Researcher: The site on this DUF433 domain-containing protein from Halobacteria mixes charged, polar and greasy side chains across helices and loops. A binder has to cover the greasy ones without stranding any charges. Ours is a 90-residue minibinder.

The target sequence is MSSTVQIVKTPDILHGKPRVEGTRVGVLQVGELVRQRQWSISEVADQLGLDDAQVRAATEYYDEHPELMDTLRAQKEARKRSVTQQSQAE

The starting design is SSEYEELLLNAVIKIFREMRNPNLSLDDIKRAVDRFYRSLKRTIRRYRLSAAQSRMVDRYYRKAKSARSVAEGRAAAKEFINMVLDMVFQ

The two are predicted to dock like this:
Amino acid sequence: MSSTVQIVKTPDILHGKPRVEGTRVGVLQVGELVRQRQWSISEVADQLGLDDAQVRAATEYYDEHPELMDTLRAQKEARKRSVTQQSQAE
Amino acid sequence: SSEYEELLLNAVIKIFREMRNPNLSLDDIKRAVDRFYRSLKRTIRRYRLSAAQSRMVDRYYRKAKSARSVAEGRAAAKEFINMVLDMVFQ
């Protein structure tokens, strides 16, 4: 088994956001679980159907690209806030 | 957005509006969560969404159903809603 798990960006998968190669699991999702929710590597792997090595690679990428992660998180939160605002307006 | 995303967002809007009532009992909260869960599972089944997404929905549902106070129930429902929004906007 290769010890090298690749993180890739493909325009038509997750809108080009970084993901674990061979999956549709985004780096931001993995990193938020490990770093913000403090889930163990194995718990995240089990929950998302990944190997421990895949979770570690995604978490490493997350840690190494904090500005990108901040940008992606802000974009996601803005879209989520738009839904909340829509529900209040009715 | 796709048809299934619209269904998920409609379910979120519905439970969000139900939860605006400040006088809900713990049982009321759990019934709102039950309706939300059923809507999510119907959408997951119809559009054959991933096993990982299904397991995540089940995890948050179980947490909300285990709440022992109104405050705990509201917090768990909010977390559940937030997780579904993350799923849509990942």

Modeller: Every structure and binding effect here is a model prediction, and experiments might disagree. In the starting complex, the binder's helices 1 and 4 lie against the target helix running through Lys80, Val83 and Ser87, while binder helix 3 meets the target around Trp39 and Gln47. Each mutation is made in the binder and compared with the running best, initially the starting design.

Researcher: If M56D were made, would binding to the target suffer?

Modeller: Yes, it is predicted to suffer. Met56, on helix 3, rests against target Gln47, and with aspartate there the binder has no reliable placement. A short, charged side chain is probably a poor substitute for methionine's flexible, nonpolar reach.

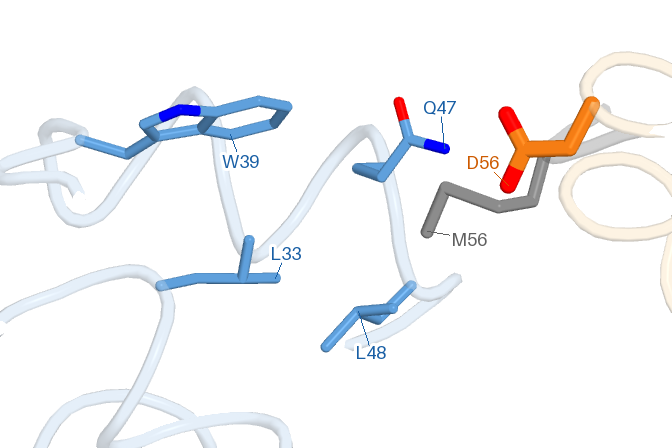
M56D near target Leu33, Trp39, Gln47 and Leu48, with the old side chain in gray, the new one in orange and target residues in blue. Here and below, any dashes link polar atoms that lie close in one sampled model; the text counts only contacts that most of the models share.

Researcher: My claim is that the D86I variant and the running best bind about equally. True or false?

Modeller: False; the variant is predicted to bind far worse. Asp86, on helix 4, forms salt bridges with target Lys76 and Lys80, despite the like charge of target Glu77 nearby. Isoleucine cannot pair with lysines, which likely explains why the docking becomes uncertain.

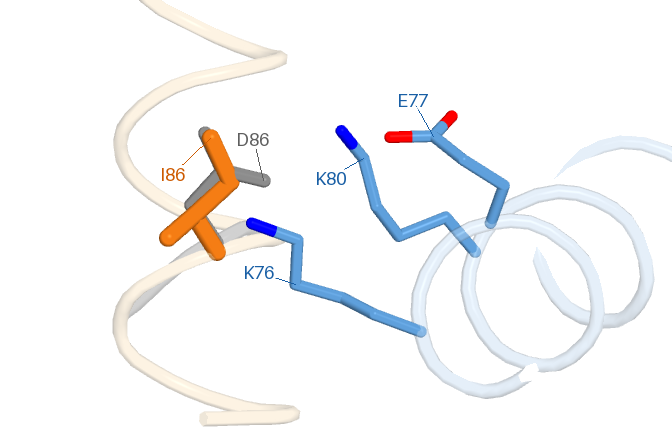
D86I, laid onto the earlier design's pose, beside target Lys76, Glu77 and Lys80.

Researcher: Would you expect R20Q to loosen the binder's hold?

Modeller: No, the predicted hold is about the same. Arg20, on helix 1, only grazes target Ser87 and Gln88, and glutamine still brushes Gln88. There seems to be little to lose, and the running best stays.

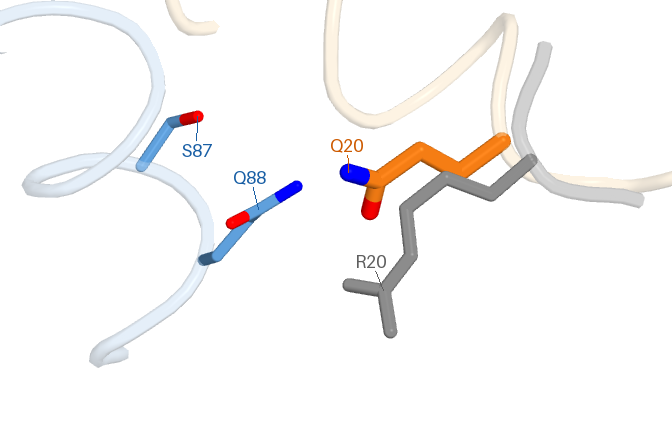
R20Q beside target Ser87 and Gln88.

Researcher: Is R20E a neutral change as far as binding goes?

Modeller: Yes, about neutral in the predictions, so it is not kept. Glutamate also just skims target Gln88, while binder Arg55 gains a hydrogen bond to the backbone of target Asp46. Tolerance of a reversed charge suggests that position 20 contributes little in this design.

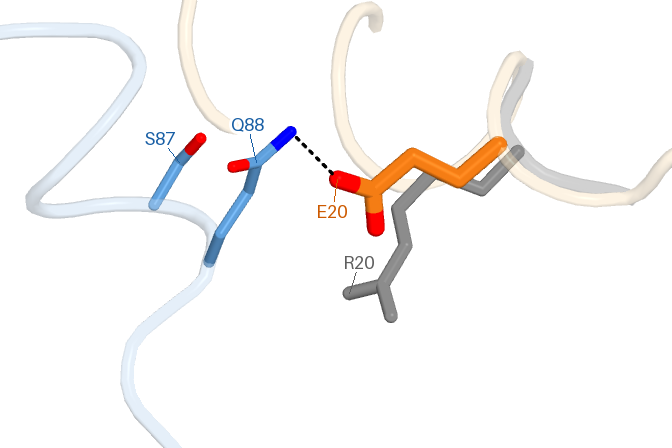
R20E beside target Ser87 and Gln88.

Researcher: Say whether L9W hurts or helps binding.

Modeller: It is predicted to hurt badly. Leu9, on helix 1, leans on target Val83, and the tryptophan variant finds no convincing binding arrangement. The large, rigid ring may not fit where leucine does.

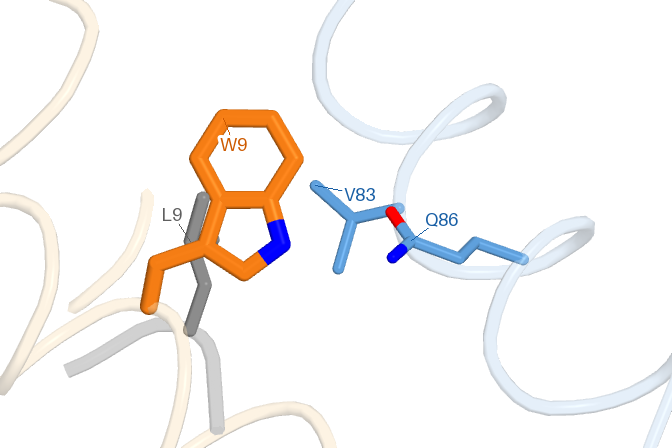
L9W near target Val83 and Gln86.

Researcher: Does D86E favour or disfavour binding?

Modeller: Neither, by prediction, and Asp86 stays. Glutamate keeps the salt bridges to target Lys76 and Lys80 and remains close to target Glu77. Binder Arg55 again picks up the backbone of target Asp46. Set beside isoleucine, this suggests that the negative charge matters more than the exact length.

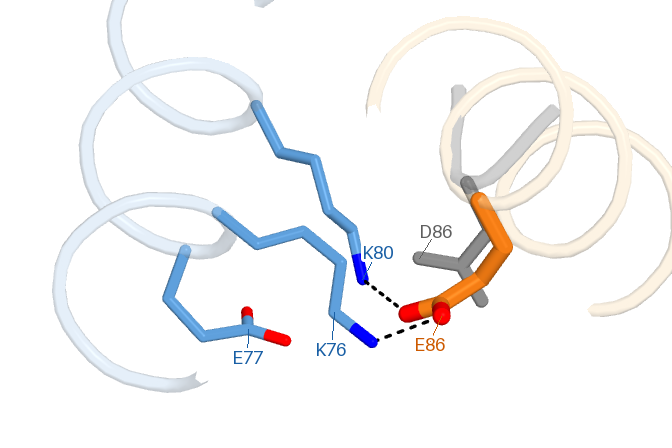
D86E beside target Lys76, Glu77 and Lys80.

Researcher: Would binding suffer if Q53M were made?

Modeller: No, predicted binding improves greatly, and this becomes the running best. Neither glutamine nor methionine at this helix 3 position touches the target consistently. Elsewhere, binder Glu79 gains a salt bridge with target Arg37, and binder Leu9 leaves target Val83. Methionine may alter how the binder's helices settle together, but its own contacts don't explain the gain.

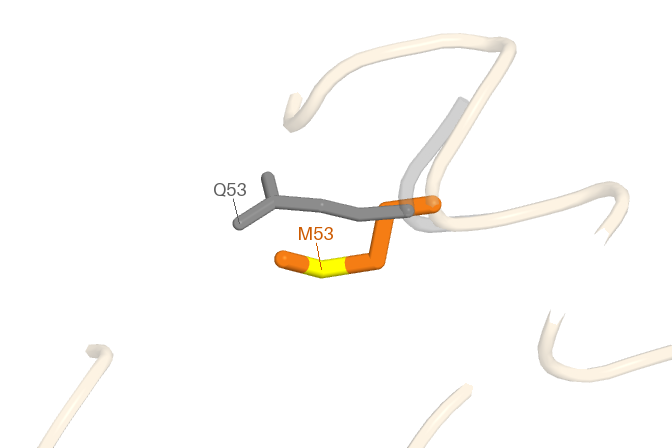
Q53M, with no target residue close enough to be drawn.

Researcher: True or false: the F89L variant binds about as well as the running best.

Modeller: False; its computed binding is far worse. Phe89, on helix 4, lies across target Arg79, Lys80 and Val83. Leucine keeps the first two and makes a backbone hydrogen bond to Arg79, but loses Val83. The bridge from binder Glu79 to target Arg37 also goes. Leucine is greasy but apparently lacks the ring's span.

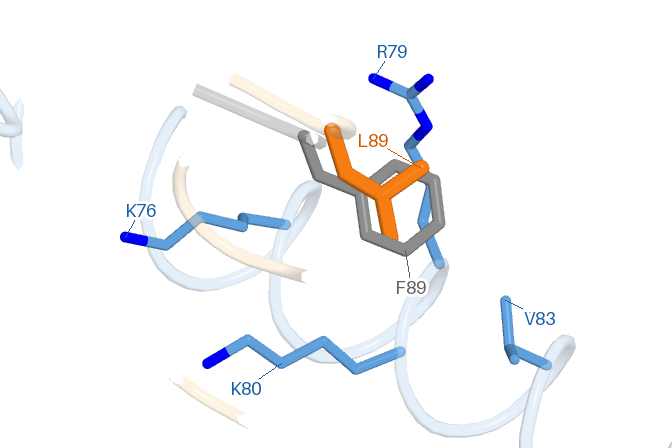
F89L among target Lys76, Arg79, Lys80 and Val83.

Researcher: Would you expect F89H to loosen the hold?

Modeller: Yes, the modelled hold is much looser, with no dependable pose. Histidine is a ring too, but smaller and more polar. It probably suits target Val83 and the hydrocarbon stems of target Arg79 and Lys80 less well than phenylalanine does.

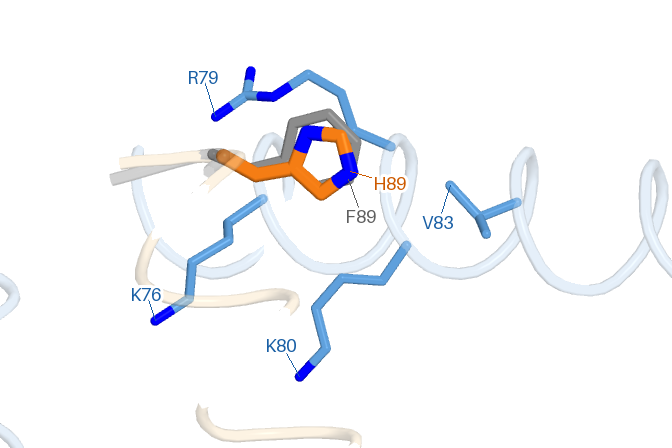
F89H among target Lys76, Arg79, Lys80 and Val83.

Researcher: Is L85F neutral for binding?

Modeller: No, it is predicted to be highly detrimental. Leu85, a helical turn before Phe89, nestles against target Lys80 and Val83. With phenylalanine there the binder cannot be placed with confidence, perhaps because the ring crowds a space suited to leucine.

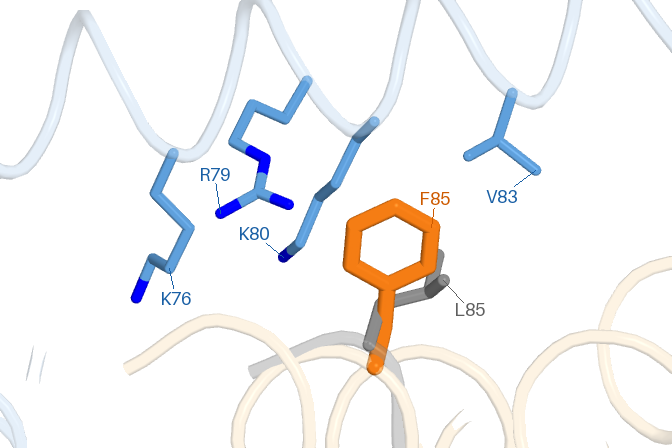
L85F near target Lys76, Arg79, Lys80 and Val83.

Researcher: Does F16M hurt or help?

Modeller: It helps predicted binding, and joins Q53M in the running best. By this step Phe16, on helix 1, touches target Ser87, whereas methionine reaches both Thr84 and Ser87. Binder Arg20 also gains a hydrogen bond to that serine. A flexible chain may follow the target helix more closely than a rigid ring.

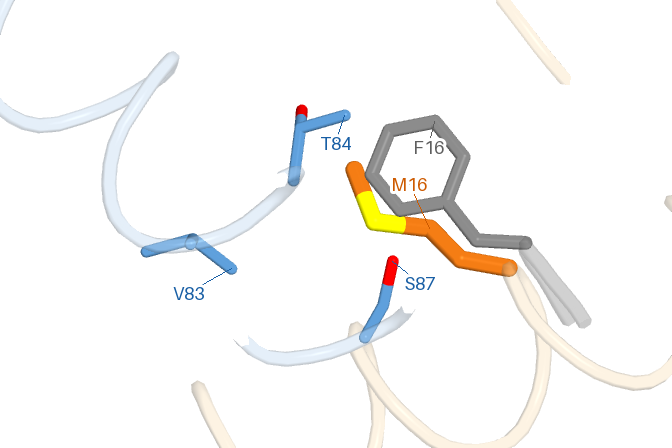
F16M beside target Val83, Thr84 and Ser87.

Researcher: Comment on whether L85A favours or disfavours binding.

Modeller: It strongly disfavours binding in the model. Alanine still meets target Lys80 but falls short of Val83. Other contacts shift: binder Asn82 gains a hydrogen bond to target Lys80, for instance, while binder Met56 leaves target Trp39 and binder Gln90 releases the backbone of target Arg24. With both larger and smaller residues faring poorly, position 85 appears sensitive to size.

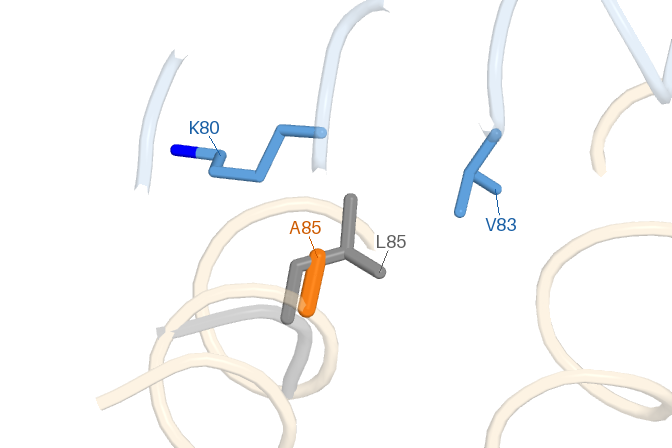
L85A beside target Lys80 and Val83.

Researcher: If I13T were made, would binding suffer?

Modeller: Yes, severely, according to the predictions. Ile13, on helix 1, sits snugly against target Val83, Gln86 and Ser87. Threonine, shorter and polar, makes only glancing contact with target Val83, Ser87 and Glu90. Binder Arg17 also loses its hydrogen bonds to the target backbone at Gln86 and Ser87, so isoleucine's nonpolar bulk may hold its neighbour in position.

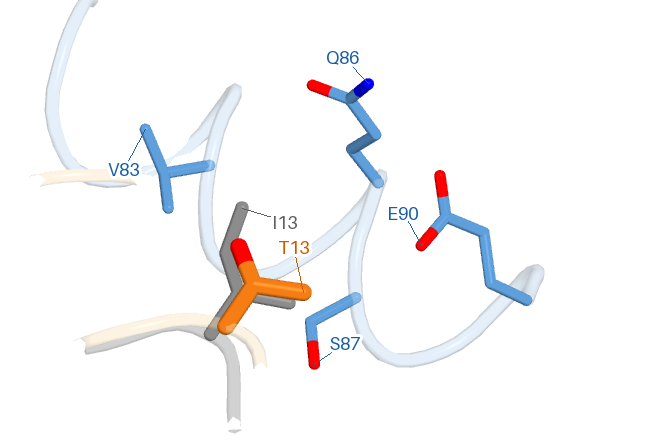
I13T near target Val83, Gln86, Ser87 and Glu90.

Researcher: I claim that the M87F variant and the running best bind about equally. True or false?

Modeller: True, as modelled, so Met87 stays. On helix 4 it hardly reaches target Gln29, while phenylalanine makes firm contact. Binder Met16 also gains target Val83, but binder Gln90 loses its hydrogen bond to the backbone of target Arg24. The gains and losses may cancel.

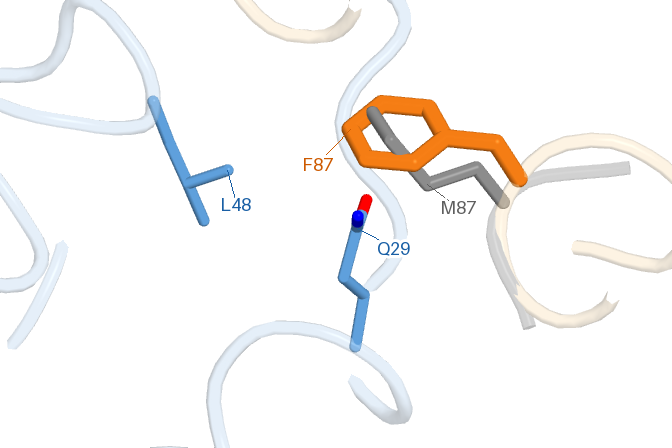
M87F near target Gln29 and Leu48.

Researcher: With Met16 now in place, would you expect F89L to loosen the hold?

Modeller: Yes, the predicted loss is again large. Phe89 now makes a backbone hydrogen bond to target Lys17 as well. Leucine trades it for one to target Arg79 and once more misses target Val83. Among other shifts, binder Tyr60 loses its hydrogen bond to target Arg37. The same result in two backgrounds strengthens the case for the ring.

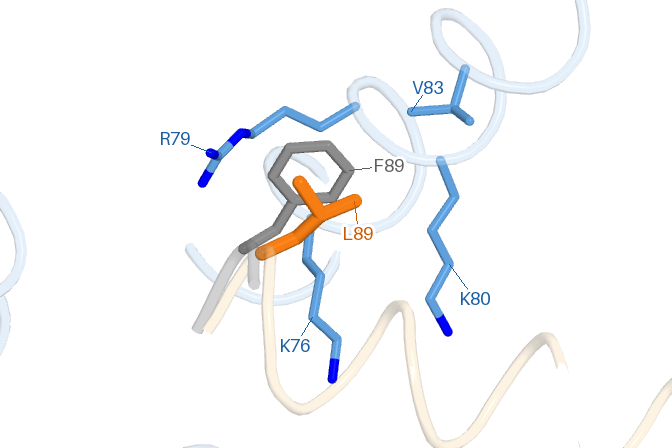
F89L in the Met16 design, among target Lys76, Arg79, Lys80 and Val83.

Researcher: Is F89Y a neutral change?

Modeller: No, it is predicted to be detrimental, though less so than leucine or histidine. Tyrosine keeps the backbone hydrogen bond to target Lys17 and still covers target Arg79, Lys80 and Val83, so the contacts don't explain the drop. Its hydroxyl may be shielded from water without finding a partner.

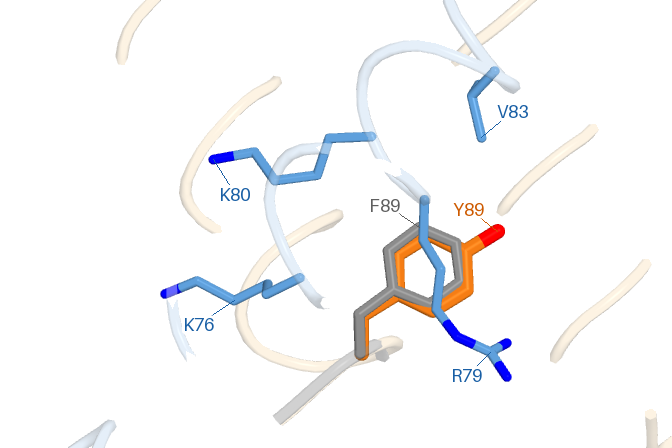
F89Y among target Lys76, Arg79, Lys80 and Val83.

Researcher: Say whether Q90L hurts or helps.

Modeller: It hurts computed binding a great deal. Gln90, in the loop ending the binder, touches target Leu14 and hydrogen bonds to the backbone of target Arg24 and Gly26. Leucine loses these, keeping its own backbone bond to target Lys17 and resting against target Gln29. Binder Phe89 also loses its bond to that lysine. The target loop seems to need a polar partner such as glutamine's amide.

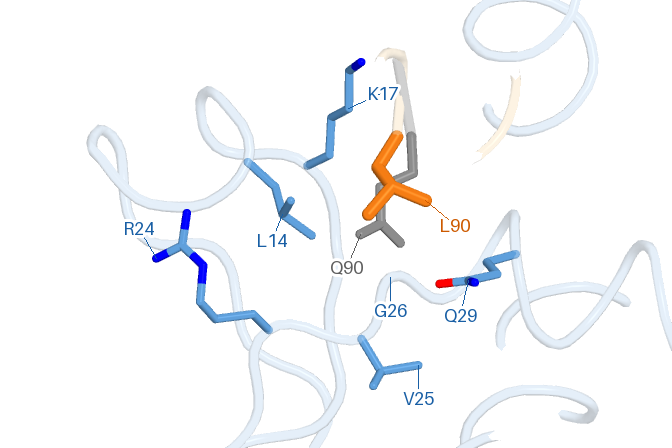
Q90L among target Leu14, Lys17, Arg24, Val25, Gly26 and Gln29.

Researcher: Does L49G favour or disfavour binding?

Modeller: It favours predicted binding and is carried into the running best. Position 49 is in a binder loop, where neither residue has lasting contact with the target. The only contact change is that binder Tyr60 loses its hydrogen bond to target Arg37, which doesn't explain an improvement. Glycine's backbone freedom might ease the turn into helix 3.

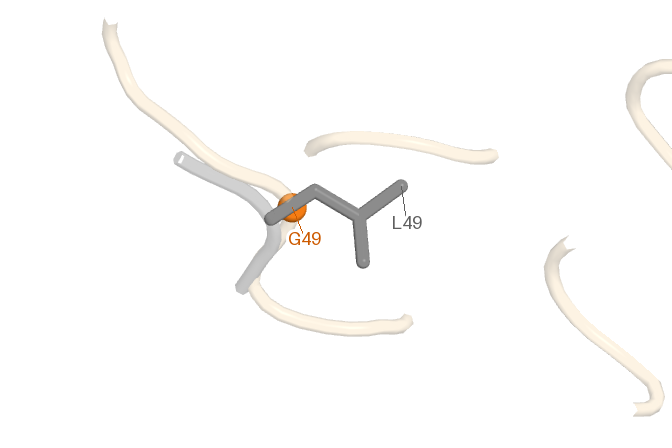
L49G, with no target residue near enough to be drawn.

Researcher: If F89Q were made, would binding suffer?

Modeller: Yes, it is expected to suffer heavily. Glutamine touches target Arg79 and forms hydrogen bonds with it and with the backbone of target Lys80, but gives up target Val83 and Lys17. Binder Gln90 loses its bonds to target Arg24 and Gly26, and binder Met16 leaves target Thr84. The new polar bonds apparently cannot replace a broad nonpolar face.

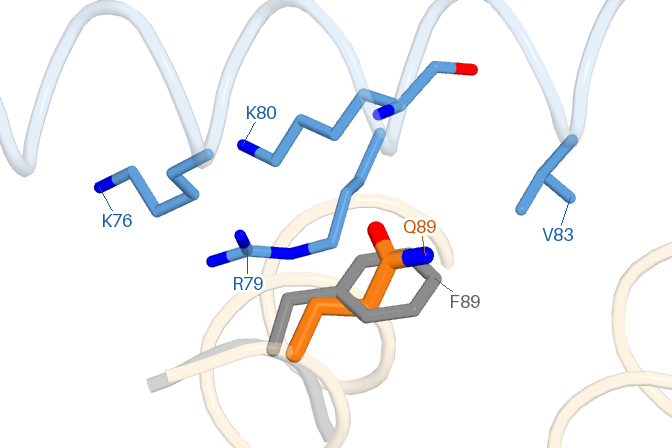
F89Q among target Lys76, Arg79, Lys80 and Val83.

Researcher: Which design is best overall?

Modeller: The one carrying F16M+L49G+Q53M. It is predicted to bind far better than the start, with a confidently modelled interface.

Its sequence is SSEYEELLLNAVIKIMREMRNPNLSLDDIKRAVDRFYRSLKRTIRRYRGSAAMSRMVDRYYRKAKSARSVAEGRAAAKEFINMVLDMVFQ

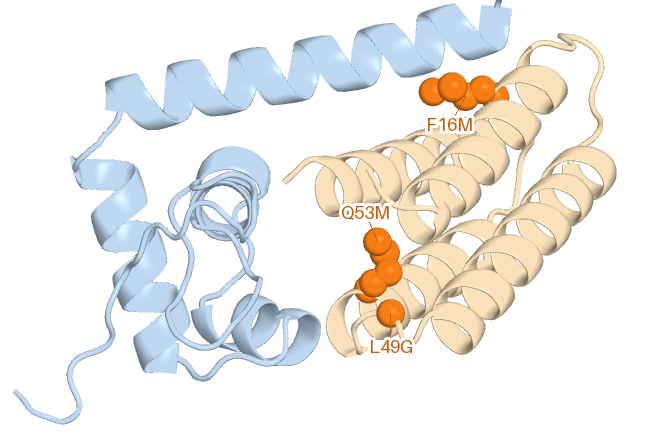
The whole final complex, with the target in pale blue, the binder in pale orange and the side chains that differ from the start as orange spheres.

Researcher: So what does this target want from a binder?

Modeller: The predictions favour well-fitted nonpolar side chains around target Val83: isoleucine at binder position 13, leucine at 85 and phenylalanine at 89. Next to them, methionine at 16 does better than phenylalanine against target Thr84 and Ser87, while binder Arg17 bonds to the nearby target backbone.

They also favour an acid at binder position 86 for target Lys76 and Lys80, and glutamine at 90 for the target's loop backbone. On helix 3, binder Met56 covers target Trp39 and Gln47. Binder Arg59 and Glu79 form salt bridges with target Glu43 and Arg37 respectively, though neither position is mutated in these steps. Away from direct contact, Met53 and Gly49 improve predicted binding, while positions 20 and 87 tolerate the substitutions tried.

The predictions argue against bulky rings at binder positions 9 and 85, smaller side chains at 13 and 85, aspartate at 56, and greasy replacements at 86 and 90. At 89, nothing tried matches phenylalanine, not even tyrosine.